# Editing a minibinder against a DUF4288 domain-containing protein

The target was a DUF4288 domain-containing protein from Gammaproteobacteria.

Target sequence: MKNRYAAKLLFQFRIVTSGRTNKVRDIEERIIICAQENAELAYKYSKSYGIESEYHYKNDSGGKVFFEFIGVIDLLHLGNETTKEEVWYDIRRAVNPMERRKKLVPAKHELSAFRK

Starting minibinder: GRTREELLADLADVLTNLLKYAKAAADSGRGRDDIAKEAFRGNIRQALQELFGDDASRFSDALDELMRQVDAGELTKANLEEFLEMVREAV

Here is the predicted structure of the unmutated complex.
């Protein structure tokens, strides 16, 4: 029987210009969902997905940009208790989170889907 | 001096990477990153310029259609091979 897993993947954008590479790099965290028989297979699938997603191009400044897979930074078994709608969870402790809502919760227009 | 064959190989490489980019963009819900897309357009245009010089502009409509396919999530390996074959026949 296959189980649902969510994997959090880490990528970087590395720029090489005239043999030098940038040290401050943009990263992308990507969550993917897969159905695999066990965690080992889900991990292998997630690594292959990351490697297959790599690409490169030349920017307009003569540099070469490499979009590179760094690794799987977390892998969750979603189990039978999660619905198709729940794709990730993280349970942790925080001090007075509701009282700090203005700091913890972005305004609607700050969310990526609403930015122009 | 690069040979014609080396220039065609460079174009094929750019197109292969465009496909990988486009598949990732189509598989995620993330917003468009116009920087990479426009860089791919420029990379292809530059490769065509190296092959054809001033005549490279003859491929402008084909390149626009390729980029439309990227935007629409419709780019396929077959579309890329068709584009590359059109270029090869023009060489």
């Amino acid at each position: 029987m296959k189980n649902r897993y969510a994997a959090k993947l880490l990528f970087q954008f590395r720029i090489v210009t005239s043999g030098r590479t940038n040290k401050v790099r943009d990263i992308e965290e990507r969550i993917i969902i897969c159905a695999q028989e066990n965690a080992e297979l889900a991990y292998k699938y997630s690594k292959s997905y990351g490697i297959e997603s790599e690409y490169h191009y030349k920017n307009d400044s003569g540099g070469k940009v490499f979009f590179e897979f760094i690794g799987v930074i977390d892998l969750l078994h979603l189990g039978n208790e999660t619905t198709k709608e729940e794709v990730w969870y993280d349970i942790r402790r925080a001090v007075n989170p509701m009282e700090r809502r203005k700091k913890l919760v972005p305004a609607k227009h700050e969310l990526s889907a609403f930015r122009k | 001096g690069r040979t014609r064959e080396e220039l065609l190989a460079d174009l094929a490489d750019v197109l292969t990477n465009l496909l990988k980019y486009a598949k990732a963009a189509a598989d995620s819900g993330r917003g468009r990153d116009d920087i990479a897309k426009e860089a791919f357009r420029g990379n292809i245009r530059q490769a065509l310029q190296e092959l054809f010089g001033d005549d490279a502009s003859r491929f402008s409509d084909a390149l626009d259609e390729l980029m439309r396919q990227v935007d629409a999530g419709e780019l396929t390996k077959a579309n890329l091979e068709e584009f590359l074959e059109m270029v090869r026949e023009a060489v």

All structures and binding outcomes here were predicted by computation, and none was measured.

## 1. Y21W/R45K

Binder Y21, in helix 1, packed against target Y55, while R45, in helix 2, had no stable target contact. The variant scored level with the template, the best design so far, which at this point was the starting sequence.

W21 still lay against Y55, K45 made no lasting contact, and binder K20 gained a hydrogen bond to the backbone of target E54. One aromatic side chain apparently stood in for another.

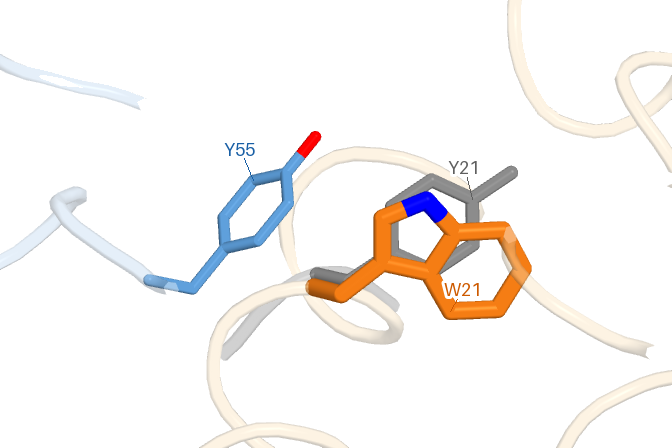
Y21W beside target Y55, with the old side chain in gray, the new one in orange and target residues in blue. Only one of the repeated predictions is pictured each time, with dashes for its possible hydrogen bonds; some don't hold up in repeat predictions, and the text doesn't count them.

## 2. R30K/A39I

The binder's loop residue R30 formed a salt bridge with target E28, despite lying near the target's own positively charged R30. Binder A39, in helix 2, rested on target Y57. Together the edits scored far below the template.

The complex could not be modelled with confidence. Isoleucine may have crowded Y57, or lysine may have served the salt bridge poorly.

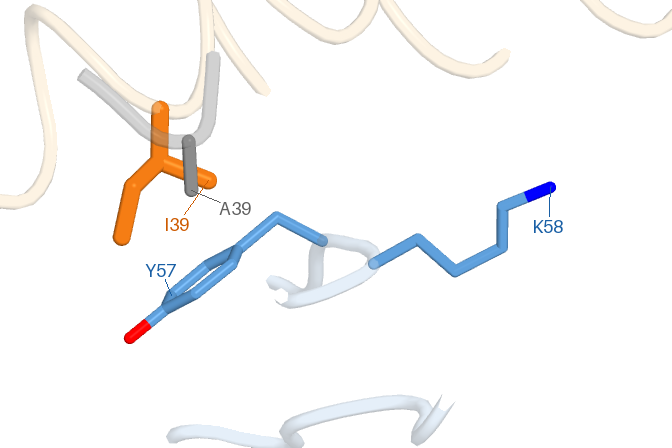
A39I with target Y57 and K58.

## 3. D13L/A36G

In helix 1, binder D13 grazed target H56, and in helix 2, A36 packed against target Y57. This variant scored below the template.

No reliable binding pose emerged. Glycine removes the methyl group that met Y57 and tends to destabilize helices, though the loss of charge at position 13 could also have mattered.

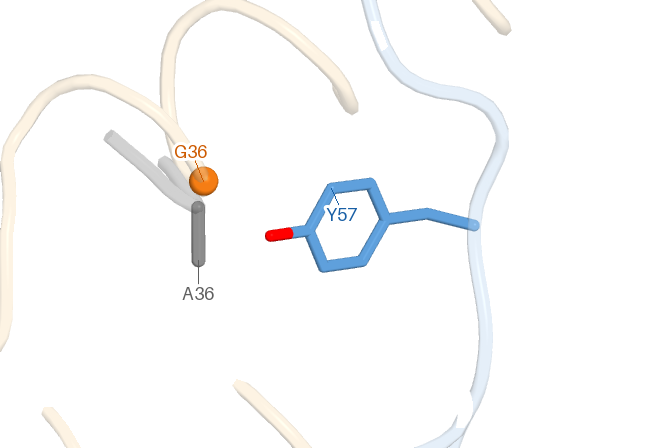
A36G next to target Y57.

## 4. K20N/N43W

Binder K20, in helix 1, brushed target E52, E54 and Y55, while N43, in helix 2, hydrogen-bonded to the backbone of target K58. The pair fell far below the template.

The binder's placement was uncertain. Bulky tryptophan may have disrupted the backbone bond, but removing a positive charge near two glutamates was another possible cause.

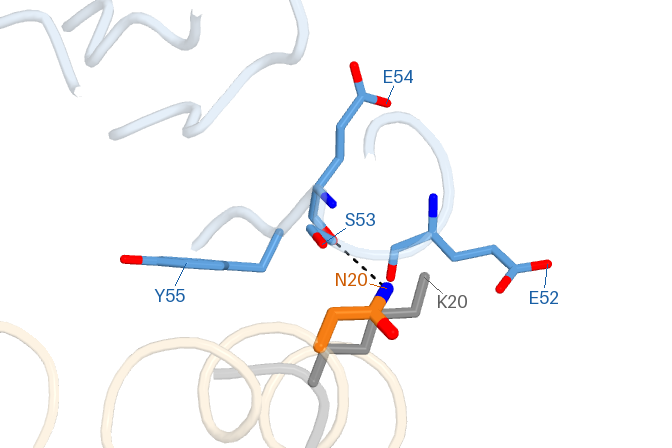
K20N with target E52, S53, E54 and Y55.

## 5. Y21W

This time the binder tyrosine that lay against target Y55 was changed alone. The variant scored about the same as the template, which was retained.

W21 preserved the packing, and binder D13 picked up a hydrogen bond to target H56. Neither the larger ring nor the extra bond brought an evident benefit.

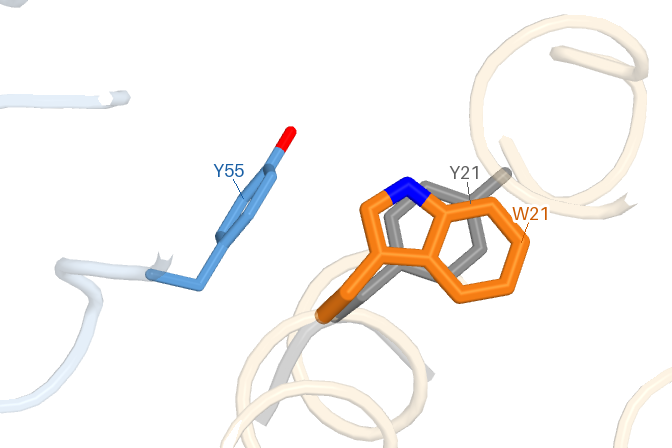
Y21W alongside target Y55.

## 6. A24Q/Q46D

Binder A24, in helix 1, only just reached target R30, and Q46, in helix 2, had no persistent partner on the target. The variant scored above the template and replaced it, carrying both edits forward.

Q24 hydrogen-bonded to target R30 and the backbone of S53, and packed against target S53 and Y55. Binder K20 again bonded to the backbone of target E54, while D46 made no stable contact. Glutamine's long side chain, whose amide can both donate and accept hydrogen bonds, was the likelier source of the gain, although it was not tested alone.

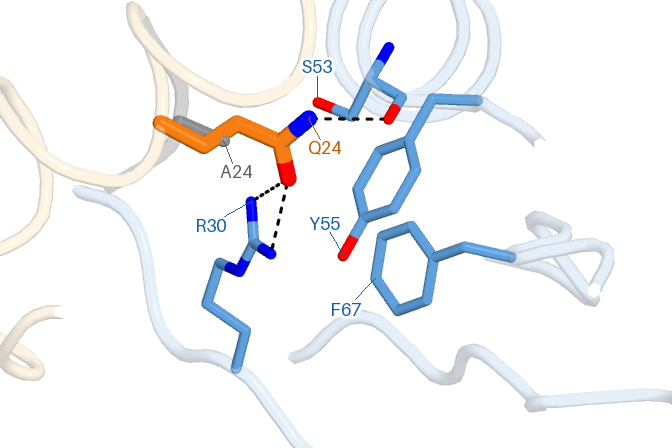
A24Q among target R30, S53, Y55 and F67.

## 7. A36I

Binder A36 offered only a methyl group to target Y57. With isoleucine there, the design scored above the template and became the new one.

I36 packed against the same tyrosine, probably covering more of its ring with nonpolar surface. A turn away in helix 2, binder R32 gained packing against target F13 and a salt bridge with target D26.

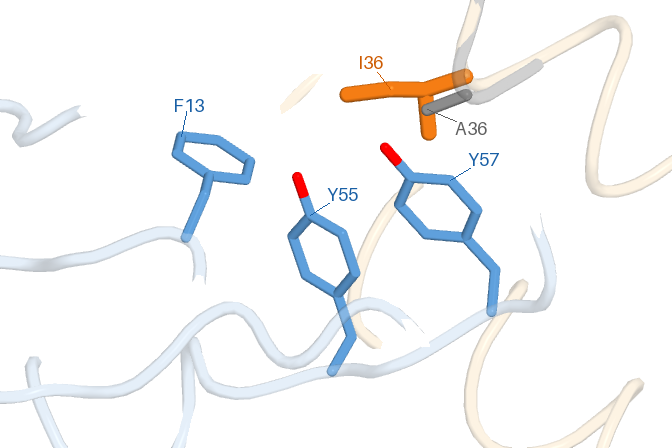
A36I with target F13, Y55 and Y57.

## 8. N17S/Q24W

Binder N17, in helix 1, packed against target Y55 and H56 and hydrogen-bonded to both the backbone and side chain of H56. Q24 linked target R30 and S53. Changing both put the variant far below the template.

S17 kept the backbone bond and packing at H56 but lost the side-chain bond and the Y55 contact. W24 gave up glutamine's bonds, instead packing against target Y49, E52 and S53 and bonding to the E52 backbone. Binder I36 also reached Y55. The new contacts apparently could not make up for what the two amides had supplied.

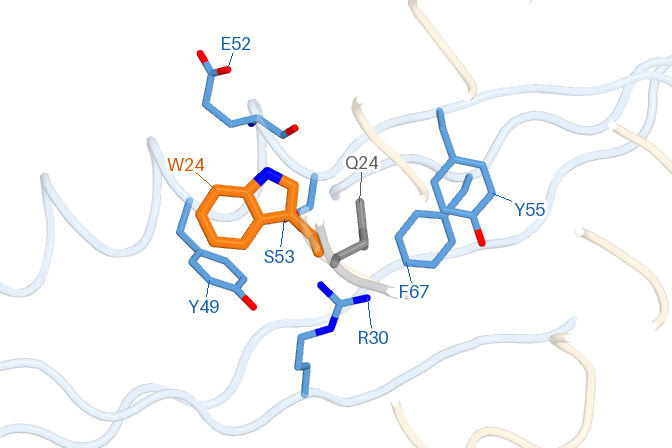
Q24W with target R30, Y49, E52, S53, Y55 and F67.

## 9. D27Q/R32S

The binder's loop residue D27 had no regular target contact, whereas R32 engaged target F13 and D26. The result scored below the template.

Q27 skimmed target Y49, and S32 lost the arginine's contacts. With two edits made together, those lost contacts did not establish the cause, which could have lain in the altered loop.

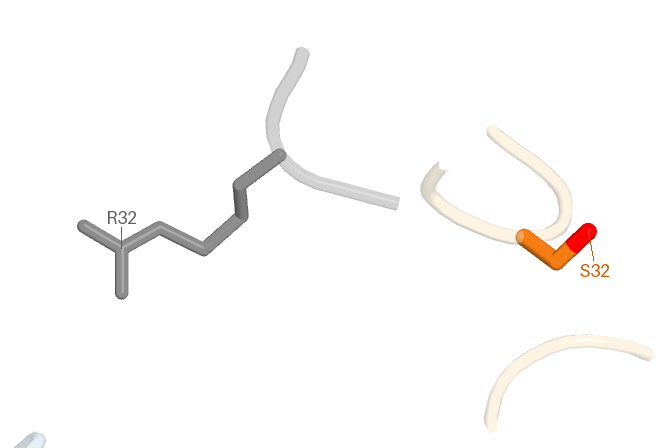
R32S, with the old binder laid onto the new pose and no target residue near enough to draw.

## 10. I36L/N43H

Binder I36 sat against target Y57, and N43 packed against target K58 while bonding to its backbone. This combination scored far below the template.

There was no trustworthy pose to inspect. Leucine branches differently from isoleucine, and histidine's ring is bulkier than asparagine's amide, so either could have spoiled the fit of helix 2.

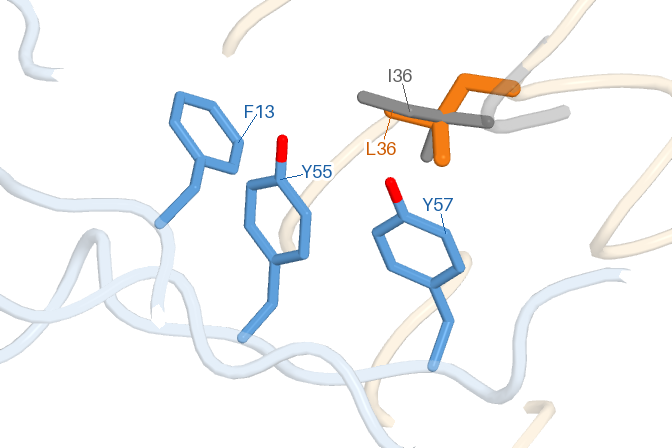
I36L with target F13, Y55 and Y57.

## 11. N43Q

This edit lengthened the binder amide at the backbone of target K58 by one methylene group. It scored below the template.

Q43 kept the hydrogen bond and packed against both target Y57 and K58, so the contacts alone did not explain the drop. The longer, more flexible side chain may have made the same bond at a greater cost.

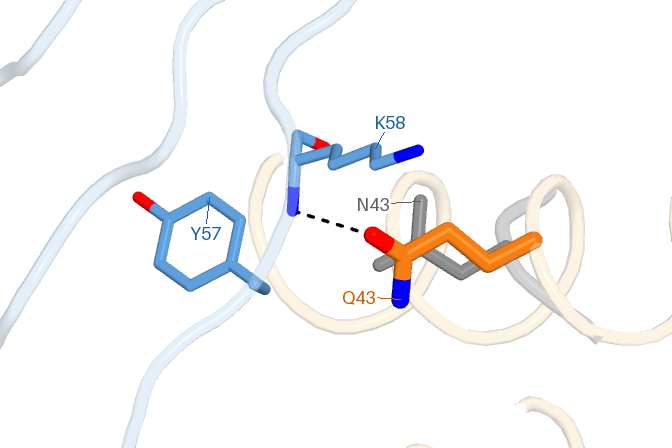
N43Q beside target Y57 and K58.

## 12. N17L

Binder N17, which packed against target Y55 and H56 and hydrogen-bonded to H56, gave way to a nonpolar residue of similar size. The design dropped far below the template.

L17 retained the packing but lost the hydrogen bonds. This pointed to asparagine's polar contacts as its key contribution, and suggested that N17S had contributed to the fall in variant 8.

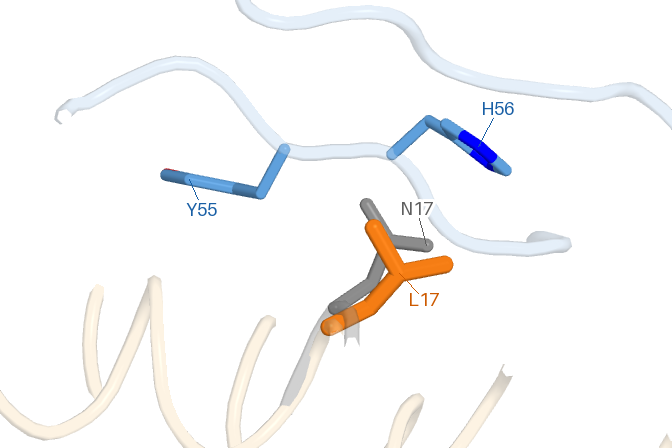
N17L with target Y55 and H56.

## 13. N43E

A negative charge replaced the neutral binder amide that bonded to the backbone of target K58. The variant came in below the template.

E43 packed against K58 without forming a salt bridge, and the backbone bond disappeared. Taken with N43Q, this suggested that both the length and the chemistry of asparagine suited the site.

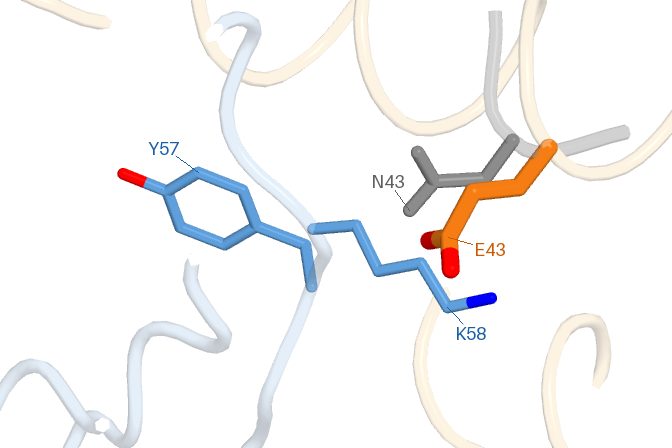
N43E near target Y57 and K58.

## 14. Y21W/R32D

Binder Y21 leaned on target Y55, while R32 packed against target F13 and paired with D26. The variant scored on a par with the template, and neither edit was kept.

W21 stayed on Y55, D32 had no lasting target contact, and binder F40 lost its packing against Y55. Since Y21W alone had been neutral earlier, the R32 contacts looked dispensable, making their loss a doubtful explanation for variant 9.

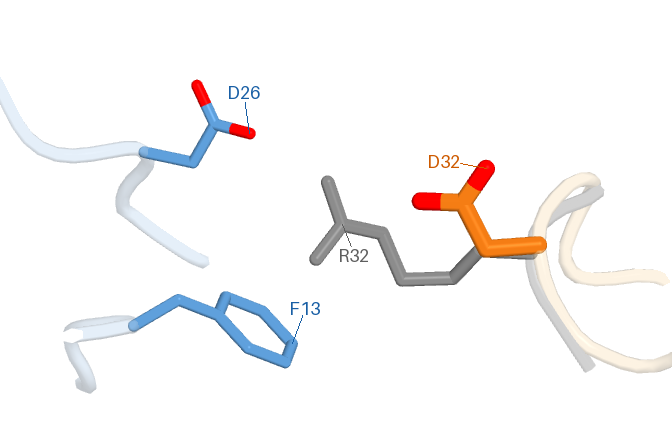
R32D with target F13 and D26.

## 15. F40Q

In helix 2, binder F40 spanned target Y55 and Y57. Glutamine in its place scored far below the template.

Q40 touched only Y57. A flexible polar side chain was probably a poor substitute for a broad hydrophobic ring against these tyrosines.

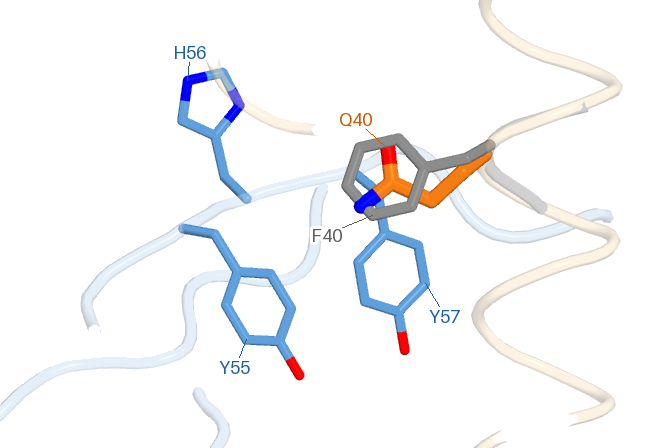
F40Q with target Y55, H56 and Y57.

## 16. Y21I

The binder ring at position 21, which rested on target Y55, was exchanged for a branched aliphatic group. This edit scored below the template.

I21 still met Y55, as binder I36 now did too. Because tryptophan had been tolerated, the position seemed to favor a flat aromatic surface over hydrophobicity alone.

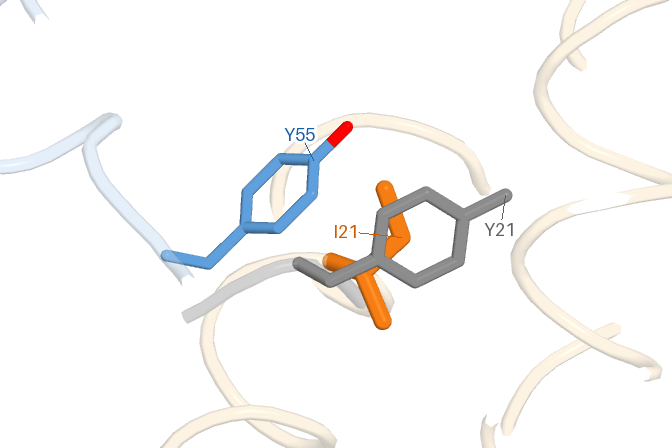
Y21I against target Y55.

## 17. D13E/R30M

Binder D13 made only glancing contact with target H56, and binder R30 held the salt bridge to target E28. The two edits together scored below the template.

E13 packed against H56 and hydrogen-bonded to it, but M30 had no stable contact. Binder R32 left target F13 and D26 to pair with E28, approaching the like-charged target R30. This rearrangement may have compensated incompletely for the lost bridge, though neither edit was isolated.

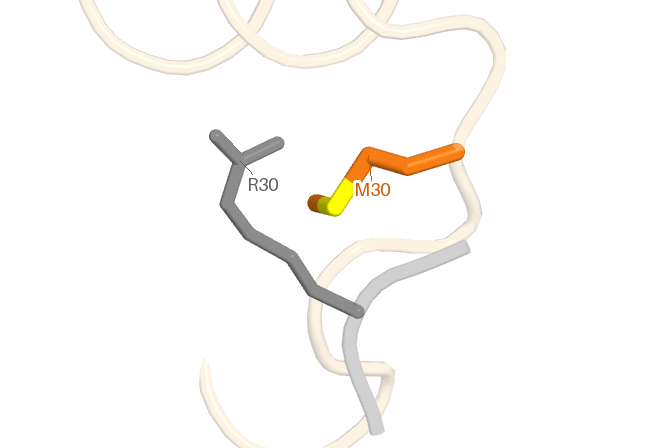
R30M, with the old binder laid onto the new pose and no target residue within drawing range.

## What the predictions favor

The best design was variant 7, carrying A24Q/A36I/Q46D. It scored far above the starting minibinder, and its interface was predicted with confidence.

Final sequence: GRTREELLADLADVLTNLLKYAKQAADSGRGRDDIIKEAFRGNIRDALQELFGDDASRFSDALDELMRQVDAGELTKANLEEFLEMVREAV

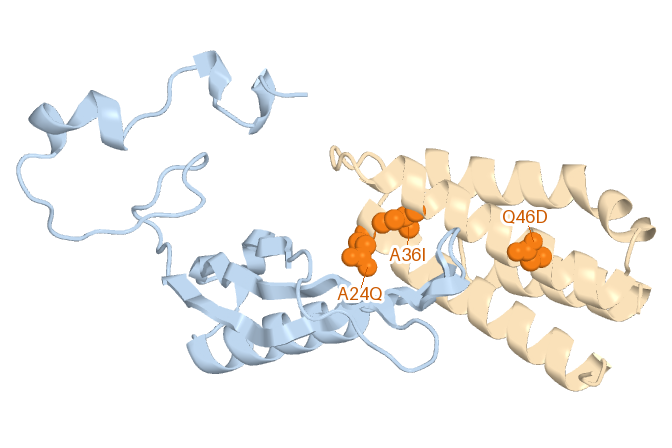
The whole final complex, with the target in pale blue, the binder in pale orange and side chains that differ from the start as orange spheres.

The modelled interface centered on the target strand from Y55 to K58. Against its tyrosines, the predictions favored nonpolar packing from the binder: tyrosine or tryptophan at 21, phenylalanine at 40 and isoleucine at 36. Along its backbone, they favored short amides, with binder N17 bonding to H56 and N43 to K58.

Beside that strand, binder Q24 appeared to suit target R30 and S53. Binder A39 and the salt bridge from binder R30 to target E28 seemed worth keeping, although both were tested only in paired edits. The contacts of binder R32 appeared optional.

The clearest changes to avoid were removing the hydrogen bonds at binder position 17, replacing the rings at 21 or 40 with non-aromatic groups, and lengthening the side chain at 43.